Scientist: The starting design is an antibody Fv, numbered sequentially along each chain: VH: EVKLLESGPGLVQPSQTLSLTCTVSGFSLTTSIISWVRQPPGKGLEWIAAIFGKRIKRYNSALKSRLSINRDTSKSQVFLKMNSLQTEDTAIYFCTRKGMGFTVDYWGPGTMVTVSS VL: DIQMTQSPPSLSASLGDKVTITCQASQDISKYLAWYQQKPGKAPRQLIRYASILELGTPSRFSGSGSGRDFSFSISNVASEDIASYYCLQDYKPPTFGAGTKLEIK

Its target is an XRE family transcriptional regulator from Cytophagales, possibly just one domain: MGHNRDLGYVKAFGKHLKRLRLAKSLSQEELSYKCVIPTSQIGRFERGERSPTLNTIRILAEGLGEEPSKLLEFKYKVKRDL

Modelled complex:
Amino acid sequence: MGHNRDLGYVKAFGKHLKRLRLAKSLSQEELSYKCVIPTSQIGRFERGERSPTLNTIRILAEGLGEEPSKLLEFKYKVKRDL
Amino acid sequence: EVKLLESGPGLVQPSQTLSLTCTVSGFSLTTSIISWVRQPPGKGLEWIAAIFGKRIKRYNSALKSRLSINRDTSKSQVFLKMNSLQTEDTAIYFCTRKGMGFTVDYWGPGTMVTVSS
Amino acid sequence: DIQMTQSPPSLSASLGDKVTITCQASQDISKYLAWYQQKPGKAPRQLIRYASILELGTPSRFSGSGSGRDFSFSISNVASEDIASYYCLQDYKPPTFGAGTKLEIK
Repeated sequence: MGHNRDLGYVKAFGKHLKRLRLAKSLSQEELSYKCVIPTSQIGRFERGERSPTLNTIRILAEGLGEEPSKLLEFKYKVKRDL
Repeated sequence: EVKLLESGPGLVQPSQTLSLTCTVSGFSLTTSIISWVRQPPGKGLEWIAAIFGKRIKRYNSALKSRLSINRDTSKSQVFLKMNSLQTEDTAIYFCTRKGMGFTVDYWGPGTMVTVSS
Repeated sequence: DIQMTQSPPSLSASLGDKVTITCQASQDISKYLAWYQQKPGKAPRQLIRYASILELGTPSRFSGSGSGRDFSFSISNVASEDIASYYCLQDYKPPTFGAGTKLEIK
């Protein structure tokens, strides 16, 4: 696992994104429409298969009606390497 | 430069089918929502339908049984069909575009459709 | 469908006045509300998104507030170029417009 990509963190972000979306009672298709992001890409973000760019996080936040910082407000325990 | 232009028949008779075309330039239909909004003379705005990508189509629930929205990306066009026209369908019909993120909302100039015997 | 009750249907104001228009949603729509301006004979223009965020080019004398079901739109220091009809639009679910408010200057 490369040190410049933490797949565990990306998966944690995806779970948080899904949680925020569901709290708004939005389907992936509805969030896709609000963000003007393809539905398949919303799915990839939520499953941790794609790491969104900073600008994509801003766009997702607007579609969720949230501040961009809210999308990063999730707990993640960094695994410590020896 | 982003542009949208509506075209349609102008005058149609009751019970006929309305066919409207929104021709766009300056952006890709694959990354944009195209919506139709109408305004009867002297009255308010009514959202009608939208298309995003190939599969996402949304319709005004009161009109849904009469509406069909489609696109042809090779021609940069979006089509709206409305069946069973009545005189209350007389309106200016606008197409409008919203892109990803904080893009400016763009509108065509609108096209007048009159439904009359 | 989500119904938007917009009031008042019309306003008459003097230059320099502050005016306020309200919209009430039939259900909680969070902040998924926009405000549009339509000058006579022109296509509508979005002034405010997400209840309170000014679009690029919207003068700072325009403002919006609210969340949930109750929303307000205000113009401070009304100017002659503000003669228009104003509409709210919810886009939480399939969009619906309010009935509009016609602003006139006396």

How does the antibody sit?

Colleague: Heavy-chain I33, A50, F52 and M100 cover a hydrophobic patch around target Y33, V36 and I37. Light-chain Y32 and Y50 hydrogen-bond to the target backbone across E62 to L64, while light-chain R49 and K93 form salt bridges with target E62 and E30. All structures and binding effects here are computed, not measured.

Scientist: What does heavy-chain T31->D do?

Colleague: Predicted binding stays about the same. Threonine and aspartate both only graze target V36, so the added charge probably has little to act on.

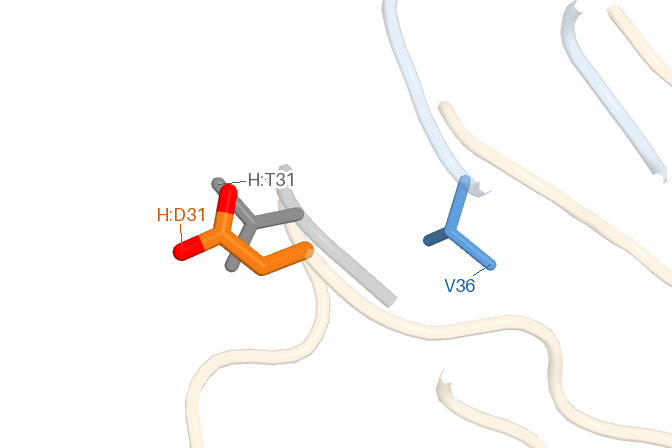
Heavy-chain T31->D beside target V36, with the old side chain gray, the new one orange and target residues blue. In every panel, a dashed line is a polar contact in that particular model; only those that persist from model to model count as bonds in the text.

Scientist: And heavy-chain F52->Q?

Colleague: This mutant is predicted to bind much like the running best, still the starting design. Glutamine gives up the ring's packing against target Y33, V36 and I37 but hydrogen-bonds to target S32. With nearby contacts also shifting, gains may offset losses.

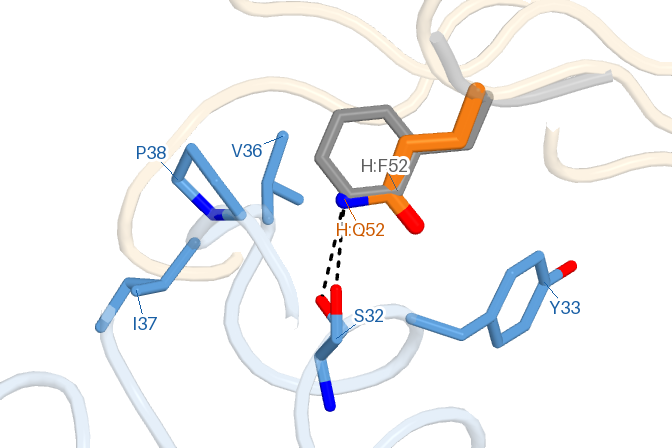
Heavy-chain F52->Q with target S32, Y33, V36 and I37.

Scientist: What about heavy-chain A50->V + light-chain R49->Y?

Colleague: The pair is predicted to diminish binding. Valine rests against target Y33 as alanine does, but tyrosine loses the salt bridge to target E62, and light-chain contacts with target K24, L26 and L64 disappear. The lost charge pairing is a plausible cause, though neither substitution is tested alone.

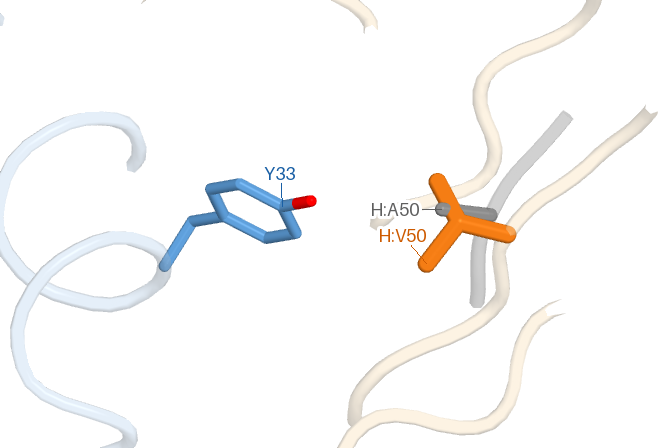
Heavy-chain A50->V against target Y33.

Scientist: Suppose the mutant is heavy-chain F102->K + light-chain R49->K?

Colleague: Little changes in predicted binding. Light-chain K49 keeps the positive charge and the bridge to target E62. At heavy-chain 102, phenylalanine only brushes target R58, and lysine finds no lasting partner.

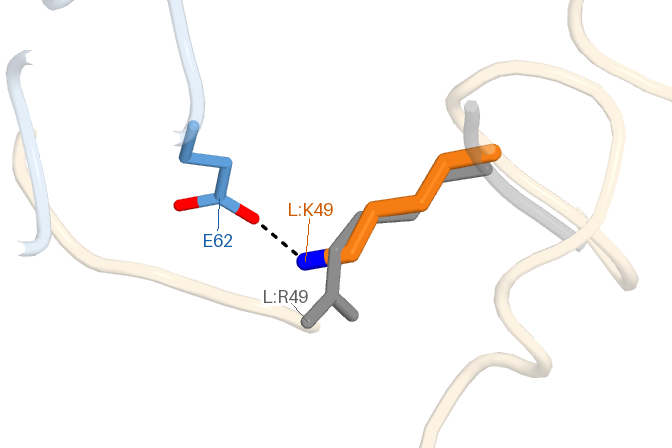
Light-chain R49->K beside target E62.

Scientist: How does heavy-chain M100->P + light-chain Y92->F fare?

Colleague: It is predicted to boost binding and becomes the running best. In the CDR-H3 loop, proline keeps methionine's contact with target V36 but not I37 or I59. In CDR-L3, phenylalanine retains the backbone hydrogen bond to target K34 while losing tyrosine's contacts with K24 and L26. Elsewhere, heavy-chain F52 reaches target P38 and heavy-chain R58 settles against target Y33. Proline may stiffen its loop usefully, but the contacts don't clearly explain the gain, and neither substitution can take sole credit.

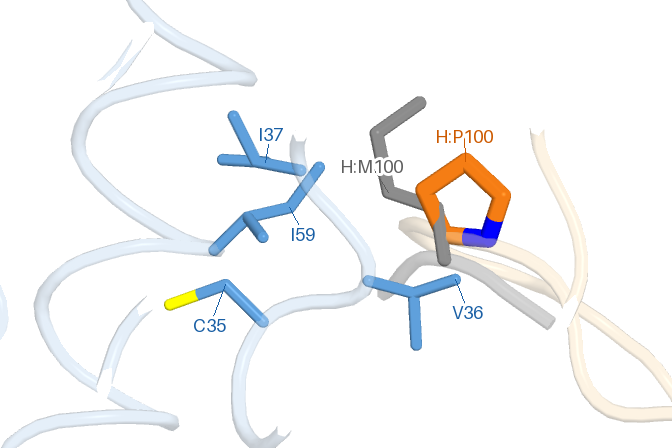
Heavy-chain M100->P with target V36, I37 and I59.

Scientist: On that background, what does light-chain Y32->N do?

Colleague: It leaves predicted binding essentially level. Tyrosine lies against target K34 and G63 and hydrogen-bonds to the backbone of G63 and G65, whereas the shorter asparagine just skims target E62. Those contacts apparently contribute less than their appearance suggests.

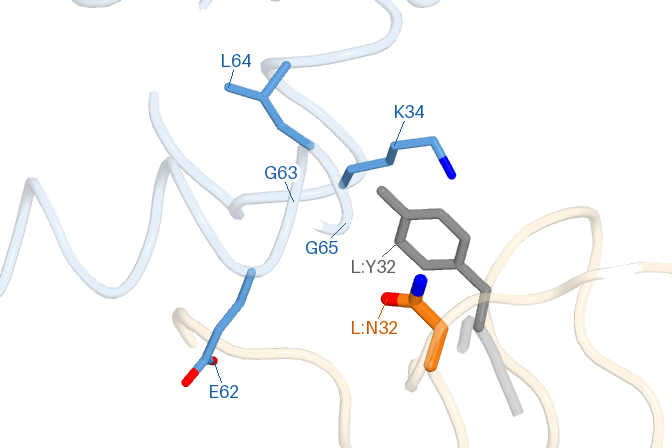
Light-chain Y32->N near target K34, E62, G63 and G65.

Scientist: And heavy-chain P100->R + light-chain Y32->H?

Colleague: No real shift in binding is predicted. Arginine's long side chain spans target V36, I37 and I59, as methionine does in the starting design. Histidine keeps only the packing against target G63.

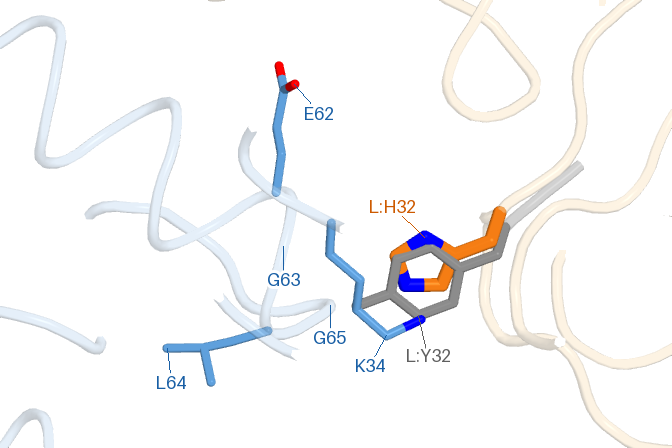
Light-chain Y32->H near target K34, G63 and G65.

Scientist: What happens with heavy-chain I56->L + light-chain Y50->G?

Colleague: The mutant is predicted to roughly match the running best. Leucine lies against target E29 and Y33 just as isoleucine does. Glycine drops tyrosine's contact with target G65, while heavy-chain F102 picks up target K34, I59 and E62, perhaps compensating.

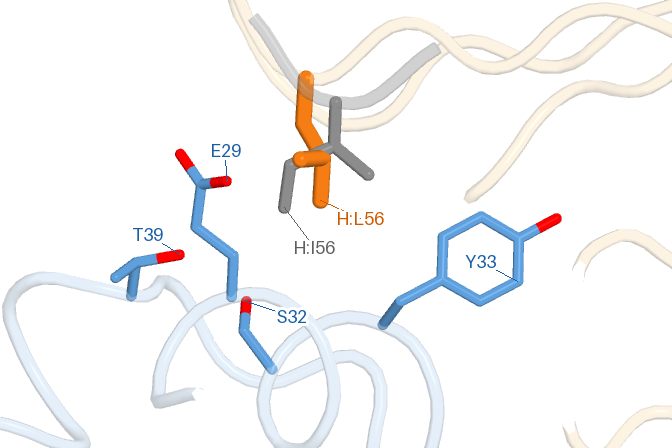
Heavy-chain I56->L with target E29 and Y33.

Scientist: What about light-chain Y32->H alone?

Colleague: Predicted binding holds steady. The smaller ring still meets target G63 but loses target K34 and the backbone hydrogen bonds, which suggests a tolerant position.

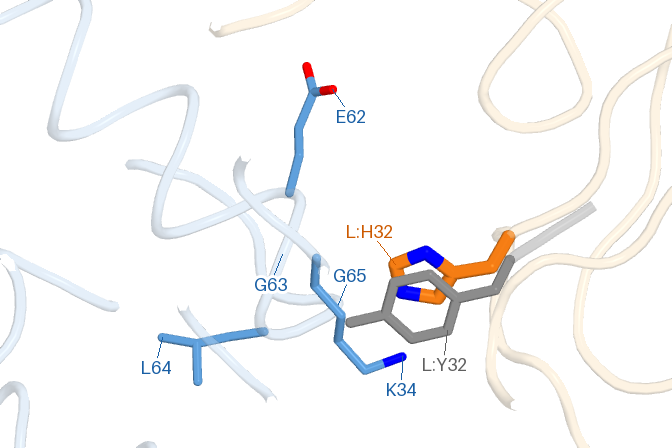
Light-chain Y32->H with target K34, G63 and G65.

Scientist: And heavy-chain F102->K alone?

Colleague: This substitution is predicted to boost binding, giving a new running best. Phenylalanine leans on target R58, whereas lysine lies along target K34 and V36, presumably using its hydrocarbon stem. Heavy-chain P100 lets go of V36, and heavy-chain G101 gains a backbone-to-backbone hydrogen bond with target C35, so the loop seems to reseat. The earlier mutant with this lysine has a different background and also carries light-chain R49->K, so context probably matters.

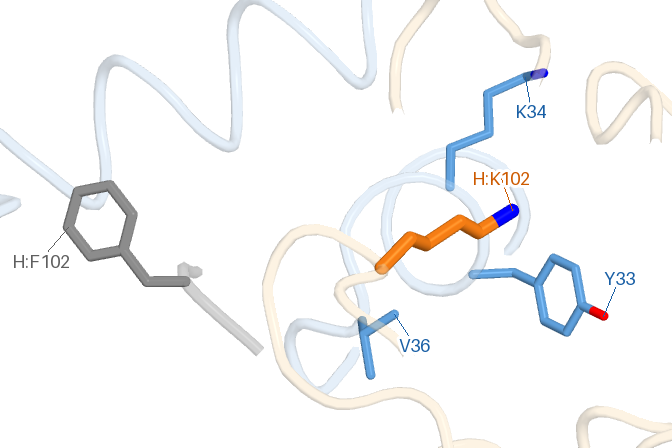
Heavy-chain F102->K with target Y33, K34 and V36, the old binder laid onto the new pose.

Scientist: What does heavy-chain G101->D do next door?

Colleague: Aspartate is predicted to diminish binding. It forms a salt bridge with target R58, but glycine's backbone hydrogen bond to target C35 goes, and heavy-chain K102 trades packing on target K34 for a hydrogen bond to its backbone. Glycine's small size and flexibility probably allow a close fit that an exposed charge pair cannot replace.

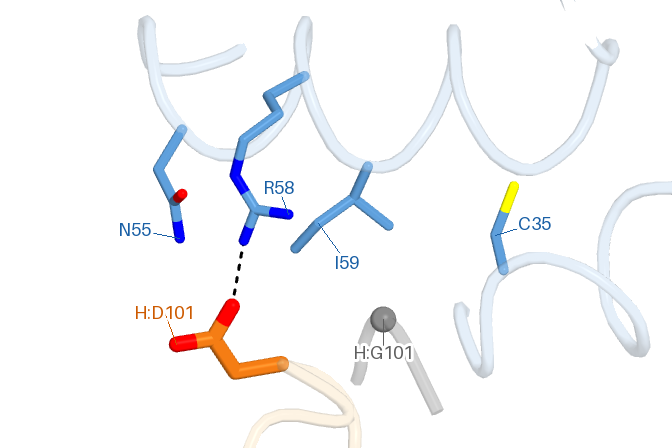
Heavy-chain G101->D with target C35 and R58.

Scientist: How does light-chain Y32->H behave with heavy-chain K102 in place?

Colleague: The prediction is about even with the running best. Histidine exchanges tyrosine's hydrogen bonds to the backbone of target E62, G63 and G65 for simple packing on G63, at no evident cost.

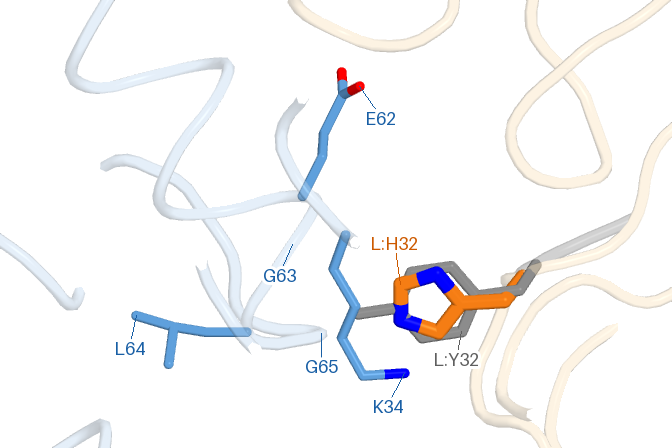
Light-chain Y32->H beside target E62, G63 and G65.

Scientist: And heavy-chain F52->M?

Colleague: Binding is predicted to be largely unaffected. Methionine covers target S32, Y33, V36 and I37, missing only phenylalanine's contact with P38. As the glutamine mutant also suggests, this spot doesn't seem to need a ring.

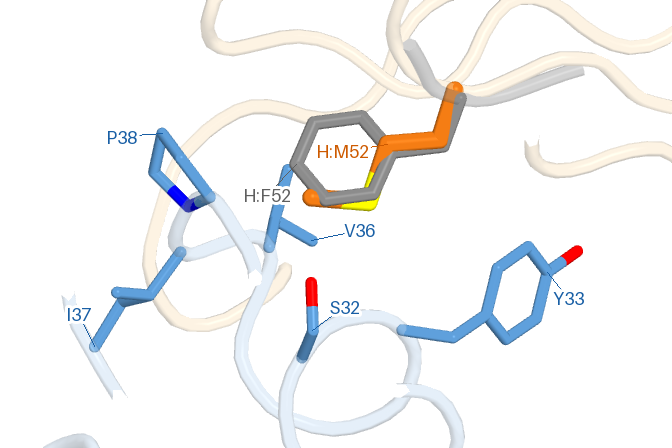
Heavy-chain F52->M with target S32, Y33, V36, I37 and P38.

Scientist: What comes of heavy-chain I33->L?

Colleague: A boost in binding is predicted, and this mutant becomes the running best. Both CDR-H1 side chains touch target Y33 and V36, but heavy-chain K102 now meets target Y33 as heavy-chain F52 leaves it. Leucine branches farther from the backbone and may fit the patch better, though the contacts alone don't settle it.

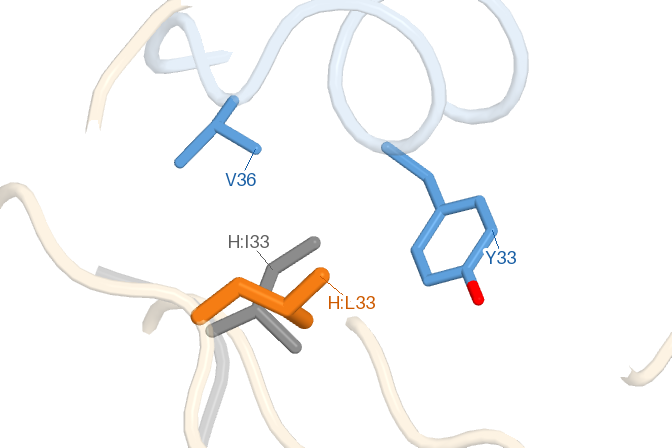
Heavy-chain I33->L against target Y33 and V36.

Scientist: What about heavy-chain T103->D + light-chain Y32->H?

Colleague: Together they leave predicted binding about where it is. Threonine has no lasting target contact, while aspartate pairs with target R58 but sits near the like-charged E62. Histidine again keeps only target G63. Light-chain K31 gains a salt bridge to target E67 as heavy-chain R55 loses one to target E29, so the changes may cancel.

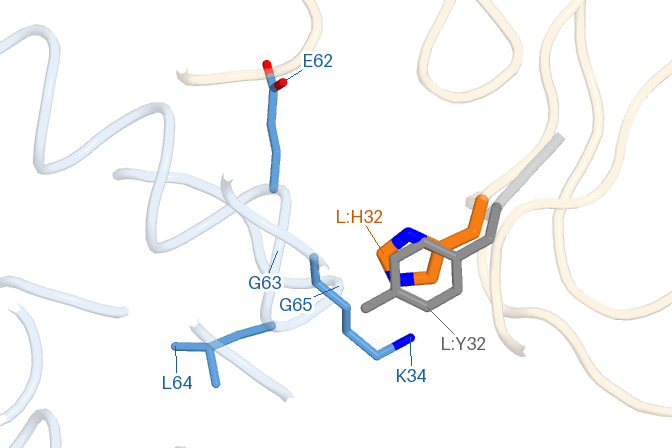
Light-chain Y32->H near target G63 and G65.

Scientist: Which design is best overall?

Colleague: The one carrying heavy-chain I33->L + M100->P + F102->K and light-chain Y92->F. Its interface is confidently modelled, and it is predicted to bind far better than the start: VH: EVKLLESGPGLVQPSQTLSLTCTVSGFSLTTSLISWVRQPPGKGLEWIAAIFGKRIKRYNSALKSRLSINRDTSKSQVFLKMNSLQTEDTAIYFCTRKGPGKTVDYWGPGTMVTVSS VL: DIQMTQSPPSLSASLGDKVTITCQASQDISKYLAWYQQKPGKAPRQLIRYASILELGTPSRFSGSGSGRDFSFSISNVASEDIASYYCLQDFKPPTFGAGTKLEIK

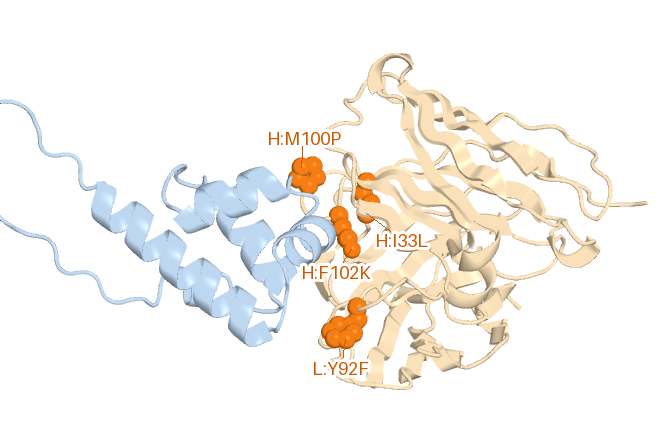
The whole final complex, target pale blue and binder pale orange, with side chains that differ from the start as orange spheres.

Scientist: So what does this target want from a binder?

Colleague: The predictions favor close coverage of target Y33 through P38. That means leucine at heavy-chain 33 against target Y33 and V36, glycine at heavy-chain 101 for the backbone bond to target C35, and lysine at heavy-chain 102 lying along target Y33, K34 and V36. These come on a background of heavy-chain P100 and light-chain F92, which are favored as a pair. Heavy-chain F52, I56 and R58 complete the cover, with 52 accepting other side chains and light-chain 32 also proving tolerant. A positive residue at light-chain 49, facing target E62, looks worth keeping, though that evidence comes from paired substitutions. The predictions argue against combining heavy-chain V50 with light-chain Y49, and against giving up heavy-chain G101 for a salt bridge to target R58.